Biochemist: Which surface does the binder cover? The target is an outer membrane protein beta-barrel domain-containing protein from Flavobacteriaceae, and its partner is a 71-residue minibinder.

Target: MKKITLLVITILATTTSFAQFDLFGVRAGINMSNLNYESNVPSGNAHRNGFVVGFTAQYGITEKFSIAPEIQYSAEGAKDEALRIDYLNLPVFFKYTMWEKVSVGLGPQMGLKIHEYEDGFRNLVFSGVVGAEYIFLDDFYVDVRYVYGFSNVYDDDQPLEASNHNIQVGVGIKIF

Starting binder: SEEEKFKKKKEKLKAVLKKHMPIVQADVKKALKDGEDQGLSDDEVIKKITDAILKFMNSPEIIKAILDILQ

Modelled complex:
């Protein structure tokens, strides 16, 4: 459950050198998220504009292929307050560098519920992420991502079923 | 030039972020250690870790460096 997340965070937090990463950076951005219901869409179900902030690391496997784990705080869900869900997200991106400054990637994402404005949302959700990024000014990058939620966001004892979807635009800066 | 002014602001932002990175790392390590030592629930530890990340992102010095770039 949450122990895998804590293990990953423990491993990252105990590093004594960030130089072992090809990139270690800070990322911030905006979400346009929505809940896709199986039936009977609640009246407040429109896109939520939220923010995302966190850290990213990147390990080069080959000249063109890399793995990039992240830890992100992300405001998601839908527009109405009752449908808002805040997550601690752990995406793992598999990136392919198409050109010197342009990469595309995809990967799994695990989301841990940190905050809900009404009860009933599941603690742990899984998603798929696809995206592209562009490096500029040597150390900055901009990215766009689409996050497709595979998990029902509601607990098993709830009558509603929905998945969370998110279009995310981010800017990051390499600091190590 | 305008390009040189921007690069100075960028390097200042990087320096401020690098200065604060050990602080957030220490806060996360303490949350993990306290969780083990005190038997805190996983939710309590995750909340403490989240608070450390948000504290870093809301640092006035970092916010000022970002605003300087935007102006």
């Amino acid at each position: 459950m949450k122990k895998i997340t804590l293990l990953v965070i423990t491993i990252l937090a105990t590093t004594t050198s960030f130089a072992q990463f090809d990139l270690f950076g800070v990322r911030a951005g905006i979400n346009m998220s929505n809940l896709n219901y199986e039936s009977n869409v609640p009246s407040g179900n429109a896109h939520r504009n939220g923010f995302v902030v966190g850290f990213t690391a990147q390990y080069g496997i080959t000249e063109k292929f890399s793995i990039a784990p992240e830890i992100q705080y992300s405001a998601e869900g839908a527009k109405d307050e009752a449908l808002r869900i805040d997550y601690l997200n752990l995406p793992v991106f598999f990136k392919y560098t198409m050109w010197e400054k342009v990469s595309v990637g995809l990967g799994p994402q695990m989301g841990l519920k940190i905050h809900e404005y009404e009860d009933g949302f599941r603690n742990l959700v899984f998603s798929g992420v696809v995206g592209a990024e562009y490096i500029f000014l040597d150390d900055f990058y901009v990215d766009v991502r689409y996050v497709y939620g595979f998990s029902n966001v509601y607990d098993d004892d709830q009558p509603l079923e929905a998945s969370n979807h998110n279009i995310q635009v981010g800017v990051g800066i390499k600091i190590f | 030039s305008e390009e040189e002014k921007f690069k100075k602001k960028k390097e200042k932002l990087k320096a401020v972020l690098k200065k604060h990175m050990p602080i957030v790392q220490a806060d996360v390590k303490k949350a993990l250690k306290d969780g083990e030592d005190q038997g805190l629930s996983d939710d309590e530890v995750i909340k403490k870790i989240t608070d450390a990340i948000l504290k870093f992102m809301n640092s006035p010095e970092i916010i000022k460096a970002i605003l300087d770039i935007l102006q």

Structural biologist: A largely hydrophobic one, made of strands, loops and the target's N-terminal helix. Binder helix 1 runs from target Leu137 and Asp139, across Val26, Phe55 and Ile175, to Ala13. Helix 2 covers target Lys2, Leu6, Tyr73 and Leu112, among others. All the structures and outcomes here are computed predictions, with no laboratory measurement behind them.

Biochemist: What happens to binding with M21F?

Structural biologist: Predicted binding increases, and this design becomes the baseline. In helix 1, Met21 sits among target Phe18, Phe24, Phe55 and Phe176, and phenylalanine keeps the same partners. A rigid ring may fit that aromatic cluster better than flexible methionine does.

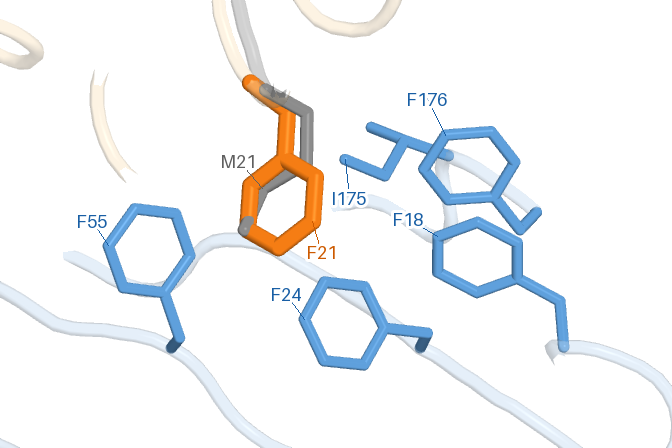
M21F, with the old side chain gray, the new one orange, and target Phe18, Phe24, Phe55 and Phe176 blue. Throughout, dashed lines are the polar contacts of just the one model drawn; some don't hold up in repeat predictions, and the text doesn't count them.

Biochemist: Would you expect L17V to destabilise the complex?

Structural biologist: Yes, it is predicted to be less stable, so Leu17 stays. This helix 1 leucine rests against target Val26 and Ile175, while the valine design cannot be placed reliably. Valine is shorter and less suited to helices, and either property could matter.

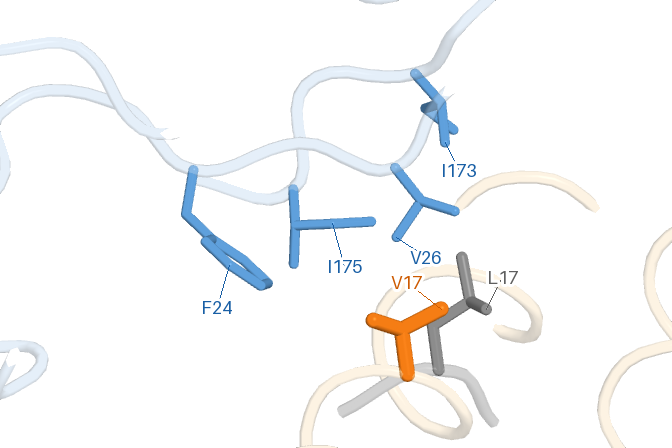
L17V with target Phe24, Val26, Ile173 and Ile175.

Biochemist: How would you characterise L17A together with L32F?

Structural biologist: As impaired binding in the prediction, and neither is kept. In helix 1, Leu17 meets target Val26 and Ile175, and Leu32 meets target Thr10. No dependable arrangement emerges for the pair. Trimming position 17 is a plausible cause, but the added ring at 32 could contribute.

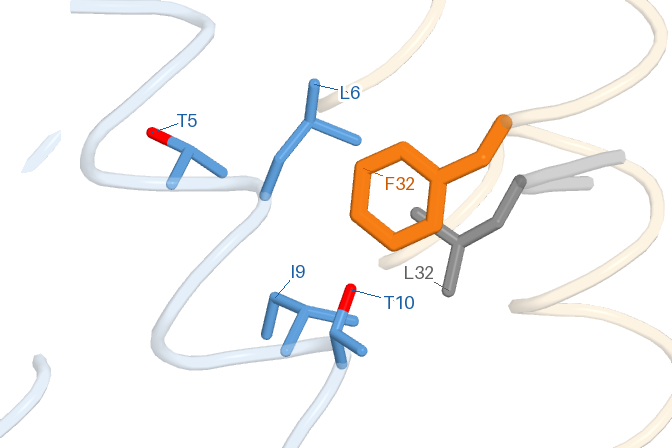
L32F with target Thr5, Leu6, Ile9 and Thr10.

Biochemist: Does I46M strengthen or weaken the complex?

Structural biologist: It weakens the modelled complex and is dropped. Ile46 in helix 2 contacts target Leu6 and Leu112, and methionine also reaches Lys2 and Thr5. Binder Asp42 gains a salt bridge to target Lys3, and binder Leu54 meets target Phe51. These extra contacts don't explain the decline.

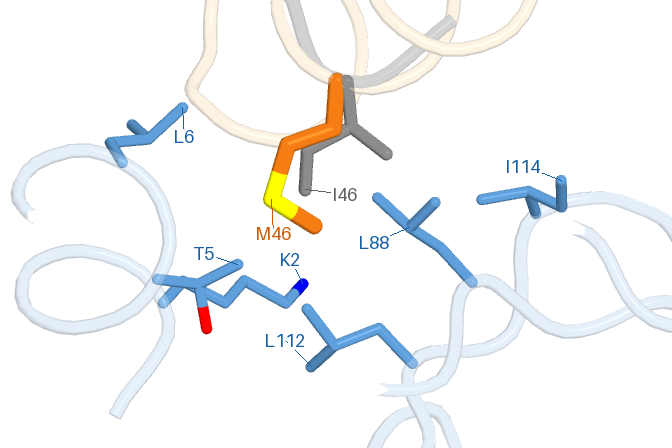
I46M with target Lys2, Thr5, Leu6 and Leu112.

Biochemist: Is D42Y a gain, a loss or neutral for binding?

Structural biologist: Neutral, as computed, so the baseline stands. Asp42 in helix 2 lies against target Lys2 and Leu6. Tyrosine adds target Leu112, but the salt bridge from binder Asp43 to target Lys2 disappears. The two effects may cancel.

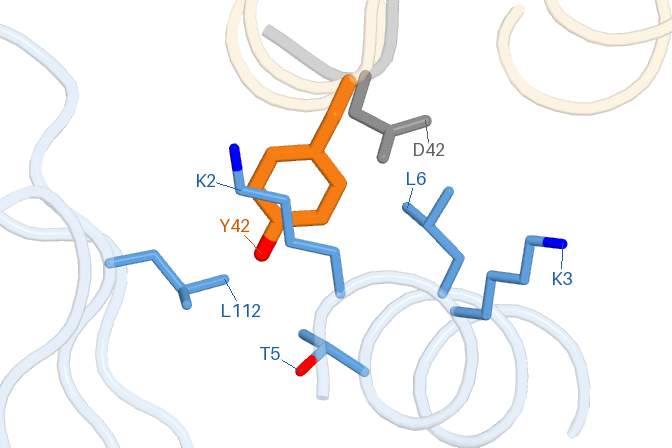
D42Y with target Lys2, Leu6 and Leu112.

Biochemist: What does I49V do to binding?

Structural biologist: Predicted binding stays about level, and Ile49 is retained. This helix 2 position trades target Ile9 for Leu7 and Ile11. Binder Leu32, Asp42 and Asp43 lose their respective interactions with target Thr10, Leu6 and Lys2, suggesting that packing around the target's helix rearranges without net benefit.

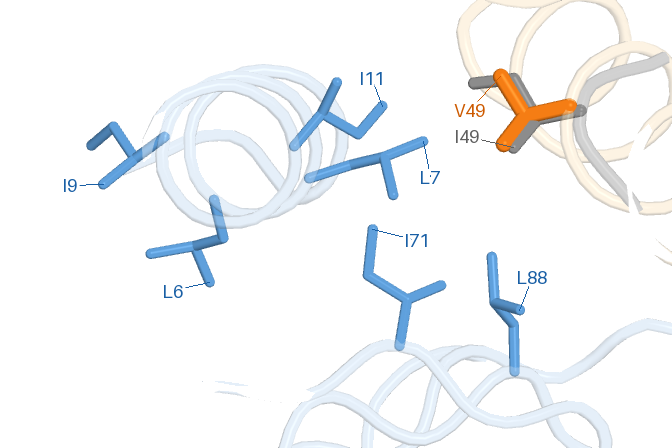
I49V with target Leu7, Ile9 and Ile11.

Biochemist: Would you expect K18R to destabilise the complex?

Structural biologist: No, the prediction is a more stable complex, and K18R joins M21F in the baseline. Lys18 in helix 1 lies against target Ile175 and Phe176. Arginine preserves both contacts and adds a hydrogen bond to the Ile175 backbone. Its longer reach and guanidinium group probably help secure the target's last strand.

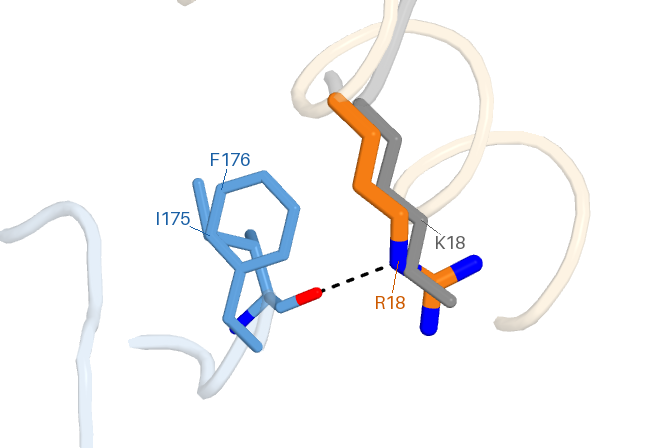
K18R with target Ile175 and Phe176.

Biochemist: With Arg18 in place, how would you characterise L17V?

Structural biologist: Predicted binding is severely impaired, so leucine remains. Valine still touches target Ile175 but loses Val26. Further along helix 1, Phe21 loses target Phe176, Gln25 its hydrogen bond to the target Thr15 backbone, and Lys29 its contact with target Ala13. Leucine's reach seems to help seat much of the helix.

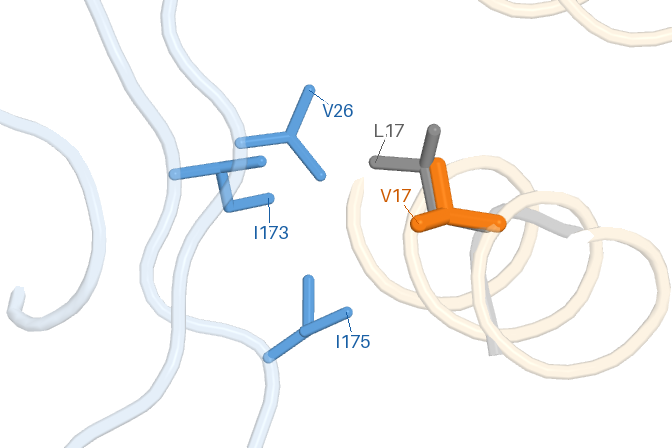
L17V with target Val26, Ile173 and Ile175.

Biochemist: Is the complex stronger or weaker with F6L?

Structural biologist: Weaker, by prediction, and Phe6 stays. Both side chains contact target Leu137 from early in helix 1. Binder Leu17 even gains target Ile173, and binder Phe21 gains target Ile175. The ring may cover its patch better, though the contacts alone give no clear reason.

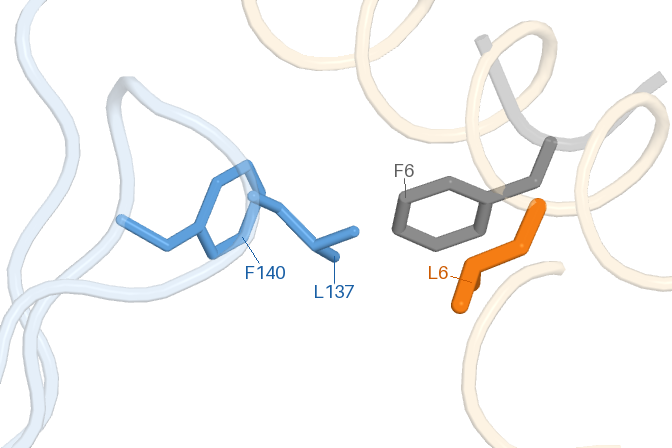
F6L with target Leu137 and Phe140.

Biochemist: Would you label L17N a gain, a loss or neutral?

Structural biologist: A large predicted loss, leaving the baseline as it is. The binder sits differently, with Asn17 against target Phe55 instead of Val26 and Ile175. A polar amide is probably costly to bury in the greasy site that leucine fills.

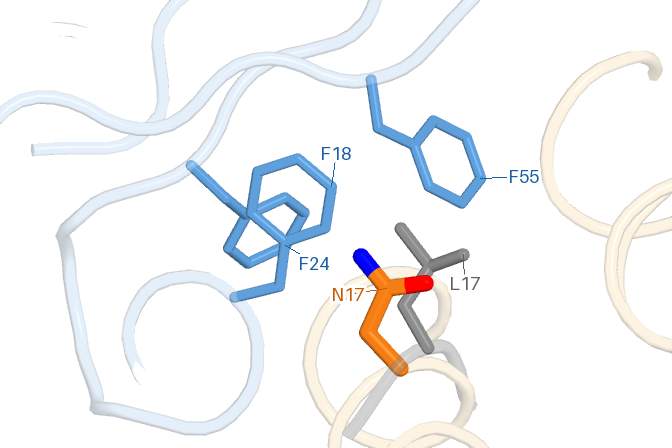
L17N, with the old binder laid onto the new pose, beside target Phe18, Phe24 and Phe55.

Biochemist: What happens to binding if R18M and V28W go in together?

Structural biologist: Modelled binding decreases, and both helix 1 changes are discarded. Met18 keeps target Ile175 but lacks the backbone hydrogen bond and swaps Phe176 for Phe18. Trp28 adds target Phe55 and Ile71 to valine's Ala13 contact. Binder Lys14 gains target Ile175, while binder Phe21 loses target Phe176. The missing bond, the added bulk or both could be responsible.

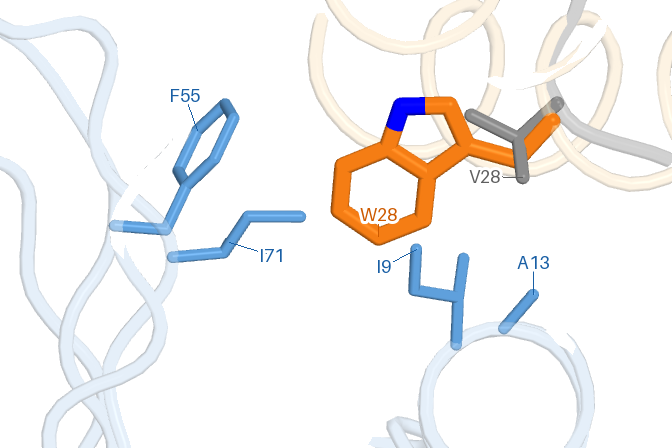
V28W with target Ala13, Phe55 and Ile71.

Biochemist: Would P22Q with I46V destabilise the complex?

Structural biologist: No, it is expected to be stabilised, and both enter the baseline. Position 22 has no consistent target contact before or after, though replacing proline may make helix 1 more regular. In helix 2, Val46 keeps target Leu112 and gives up Lys2 and Leu6. Binder Gln25 gains a hydrogen bond to the target Leu12 backbone, and binder Ile53 loses target Phe55. Neither change can take the credit alone.

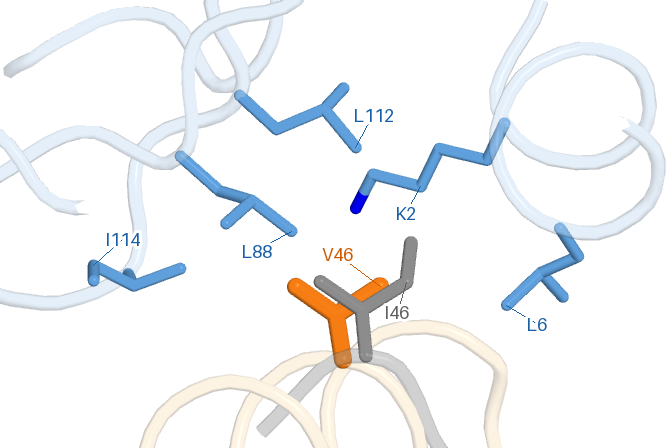
I46V with target Lys2, Leu6, Leu88 and Leu112.

Biochemist: How would you describe binding with V28H and K47R?

Structural biologist: Impaired, as modelled, so neither carries forward. His28 keeps valine's contact with target Ala13, adds Ile9 and hydrogen-bonds to Thr10. In helix 2, Lys47 only grazes target Ile114, and arginine grazes Glu116 too. Binder Gln25 loses its bond to target Leu12, which may outweigh the additions, but the two changes can't be separated.

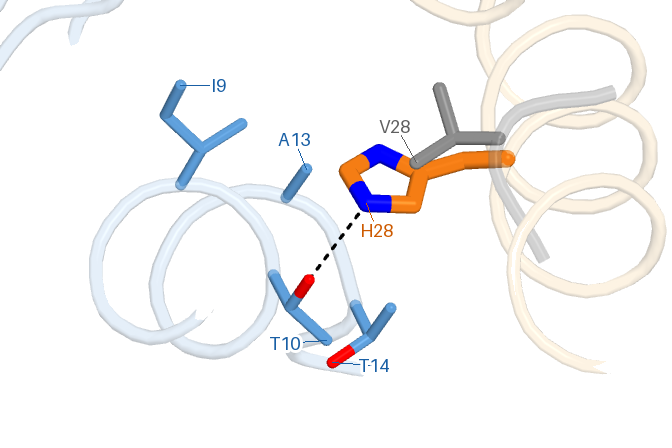
V28H with target Ile9, Thr10 and Ala13.

Biochemist: Does R18L strengthen or weaken the complex?

Structural biologist: It greatly weakens the predicted complex, so Arg18 stays. Leucine touches target Phe18 in place of Ile175 and Phe176, and its side chain cannot hydrogen-bond. Binder Phe21 loses target Phe176 and binder Gln25 loses its Leu12 bond and Ala13 packing on the target, although binder Ile53 regains target Phe55. Hydrophobicity alone appears insufficient here.

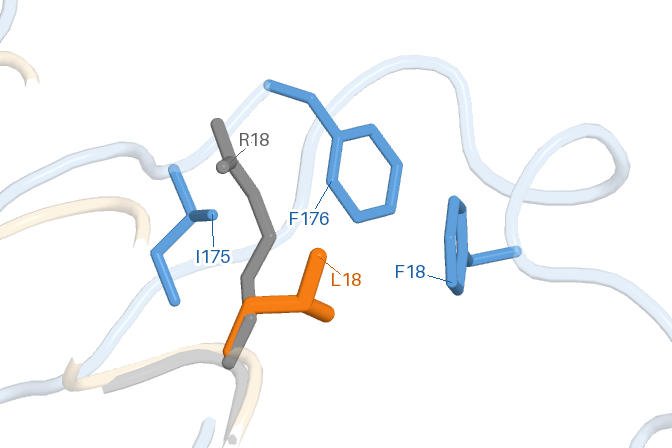
R18L with target Phe18, Ile175 and Phe176.

Biochemist: Gain, loss or neutral for F21V?

Structural biologist: Neutral in the prediction, and Phe21 is retained. Valine keeps target Phe18, Phe24 and Phe55, exchanging Leu12 and Phe176 for Ile175. Binder Ile53 picks up target Phe55, while binder Gln25 and Val28 shed contacts around target Leu12 and Ala13. So a ring seems dispensable in this baseline. Perhaps both residues benefit from being less flexible than methionine.

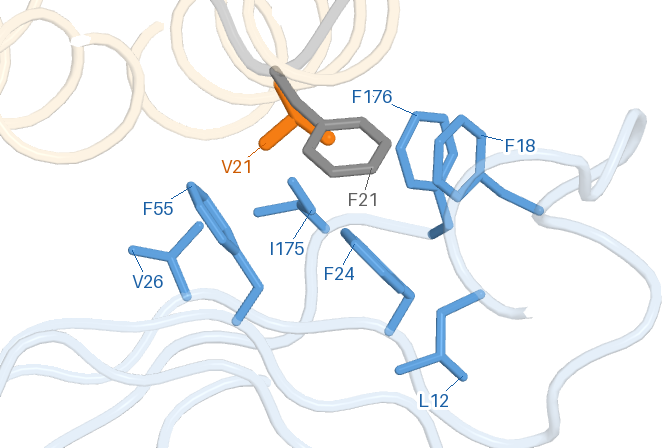
F21V with target Phe18, Phe24, Phe55, Ile175 and Phe176.

Biochemist: What becomes of binding with F6S plus R18L?

Structural biologist: Computed binding falls sharply, and the baseline holds. The changes remove the ring against target Leu137 and the arginine bonded to target Ile175. The binder's placement is too uncertain to read new contacts. R18L is already very damaging alone, so serine's share is unclear.

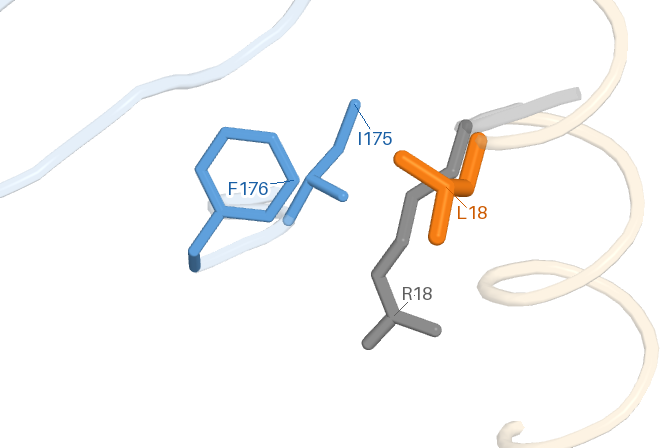
R18L with target Ile175 and Phe176.

Biochemist: Would you expect T50G to destabilise the complex?

Structural biologist: No, it is predicted to stabilise it, and the change is kept. Thr50 in helix 2 presses against target Tyr73 and Ile114, which glycine only brushes. Binder Ile49 gains target Leu88 and binder Ile53 gains target Val53 and Tyr73, while binder Lys14 loses packing against target Asp139. Glycine usually costs helix stability, but here it may let its neighbours settle closer.

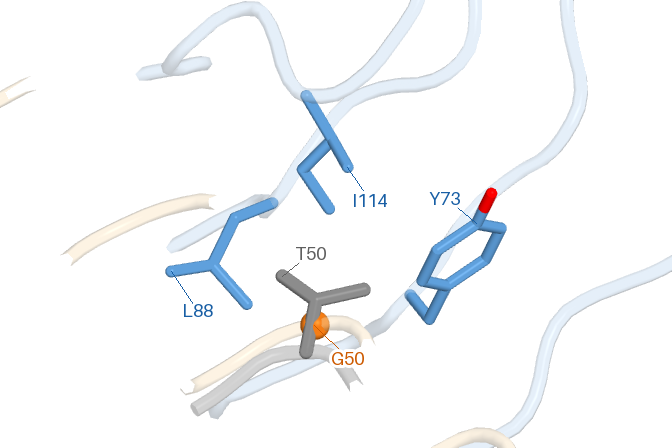
T50G with target Tyr73, Leu88 and Ile114.

Biochemist: Which design is best overall?

Structural biologist: The one carrying K18R, M21F, P22Q, I46V and T50G. It is predicted to bind far better than the start, with a confidently modelled interface.

Final binder: SEEEKFKKKKEKLKAVLRKHFQIVQADVKKALKDGEDQGLSDDEVVKKIGDAILKFMNSPEIIKAILDILQ

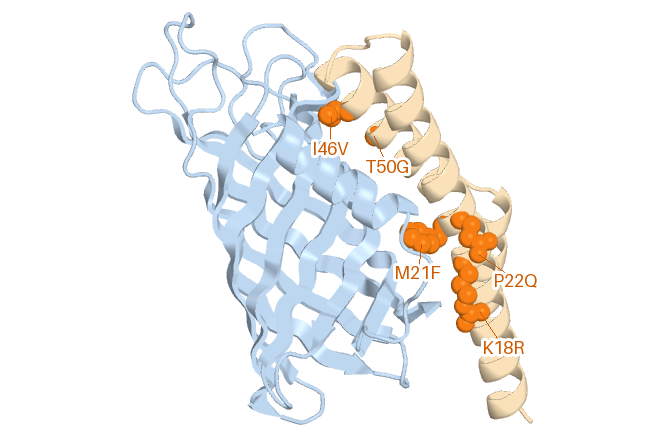
The final complex, with the target pale blue, the binder pale orange and side chains that differ from the start as orange spheres.

Biochemist: So what does this target want from a binder?

Structural biologist: The predictions favour a helix 1 anchored by leucine at 17, spanning target Val26 and Ile175, and arginine at 18, bonding to the target Ile175 backbone. They prefer phenylalanine at 6 and a hydrophobic residue at 21, where phenylalanine beats methionine and valine does about as well as phenylalanine. Binder Lys10 and Lys14 form salt bridges with target Asp139, and binder Gln25 bonds to target backbone, though no design changes those three.

In helix 2 they favour small residues, glycine at 50 and valine at 46, the latter supported only alongside Gln22. Binder Ile49, Ile53, Leu54, Phe56 and Met57 supply the hydrophobic face against the strands. The predictions argue against shorter or polar residues at 17, leucine at 6 or 18, and methionine at 46. Bulky residues at 28 also look unfavourable, though they appear only in paired changes.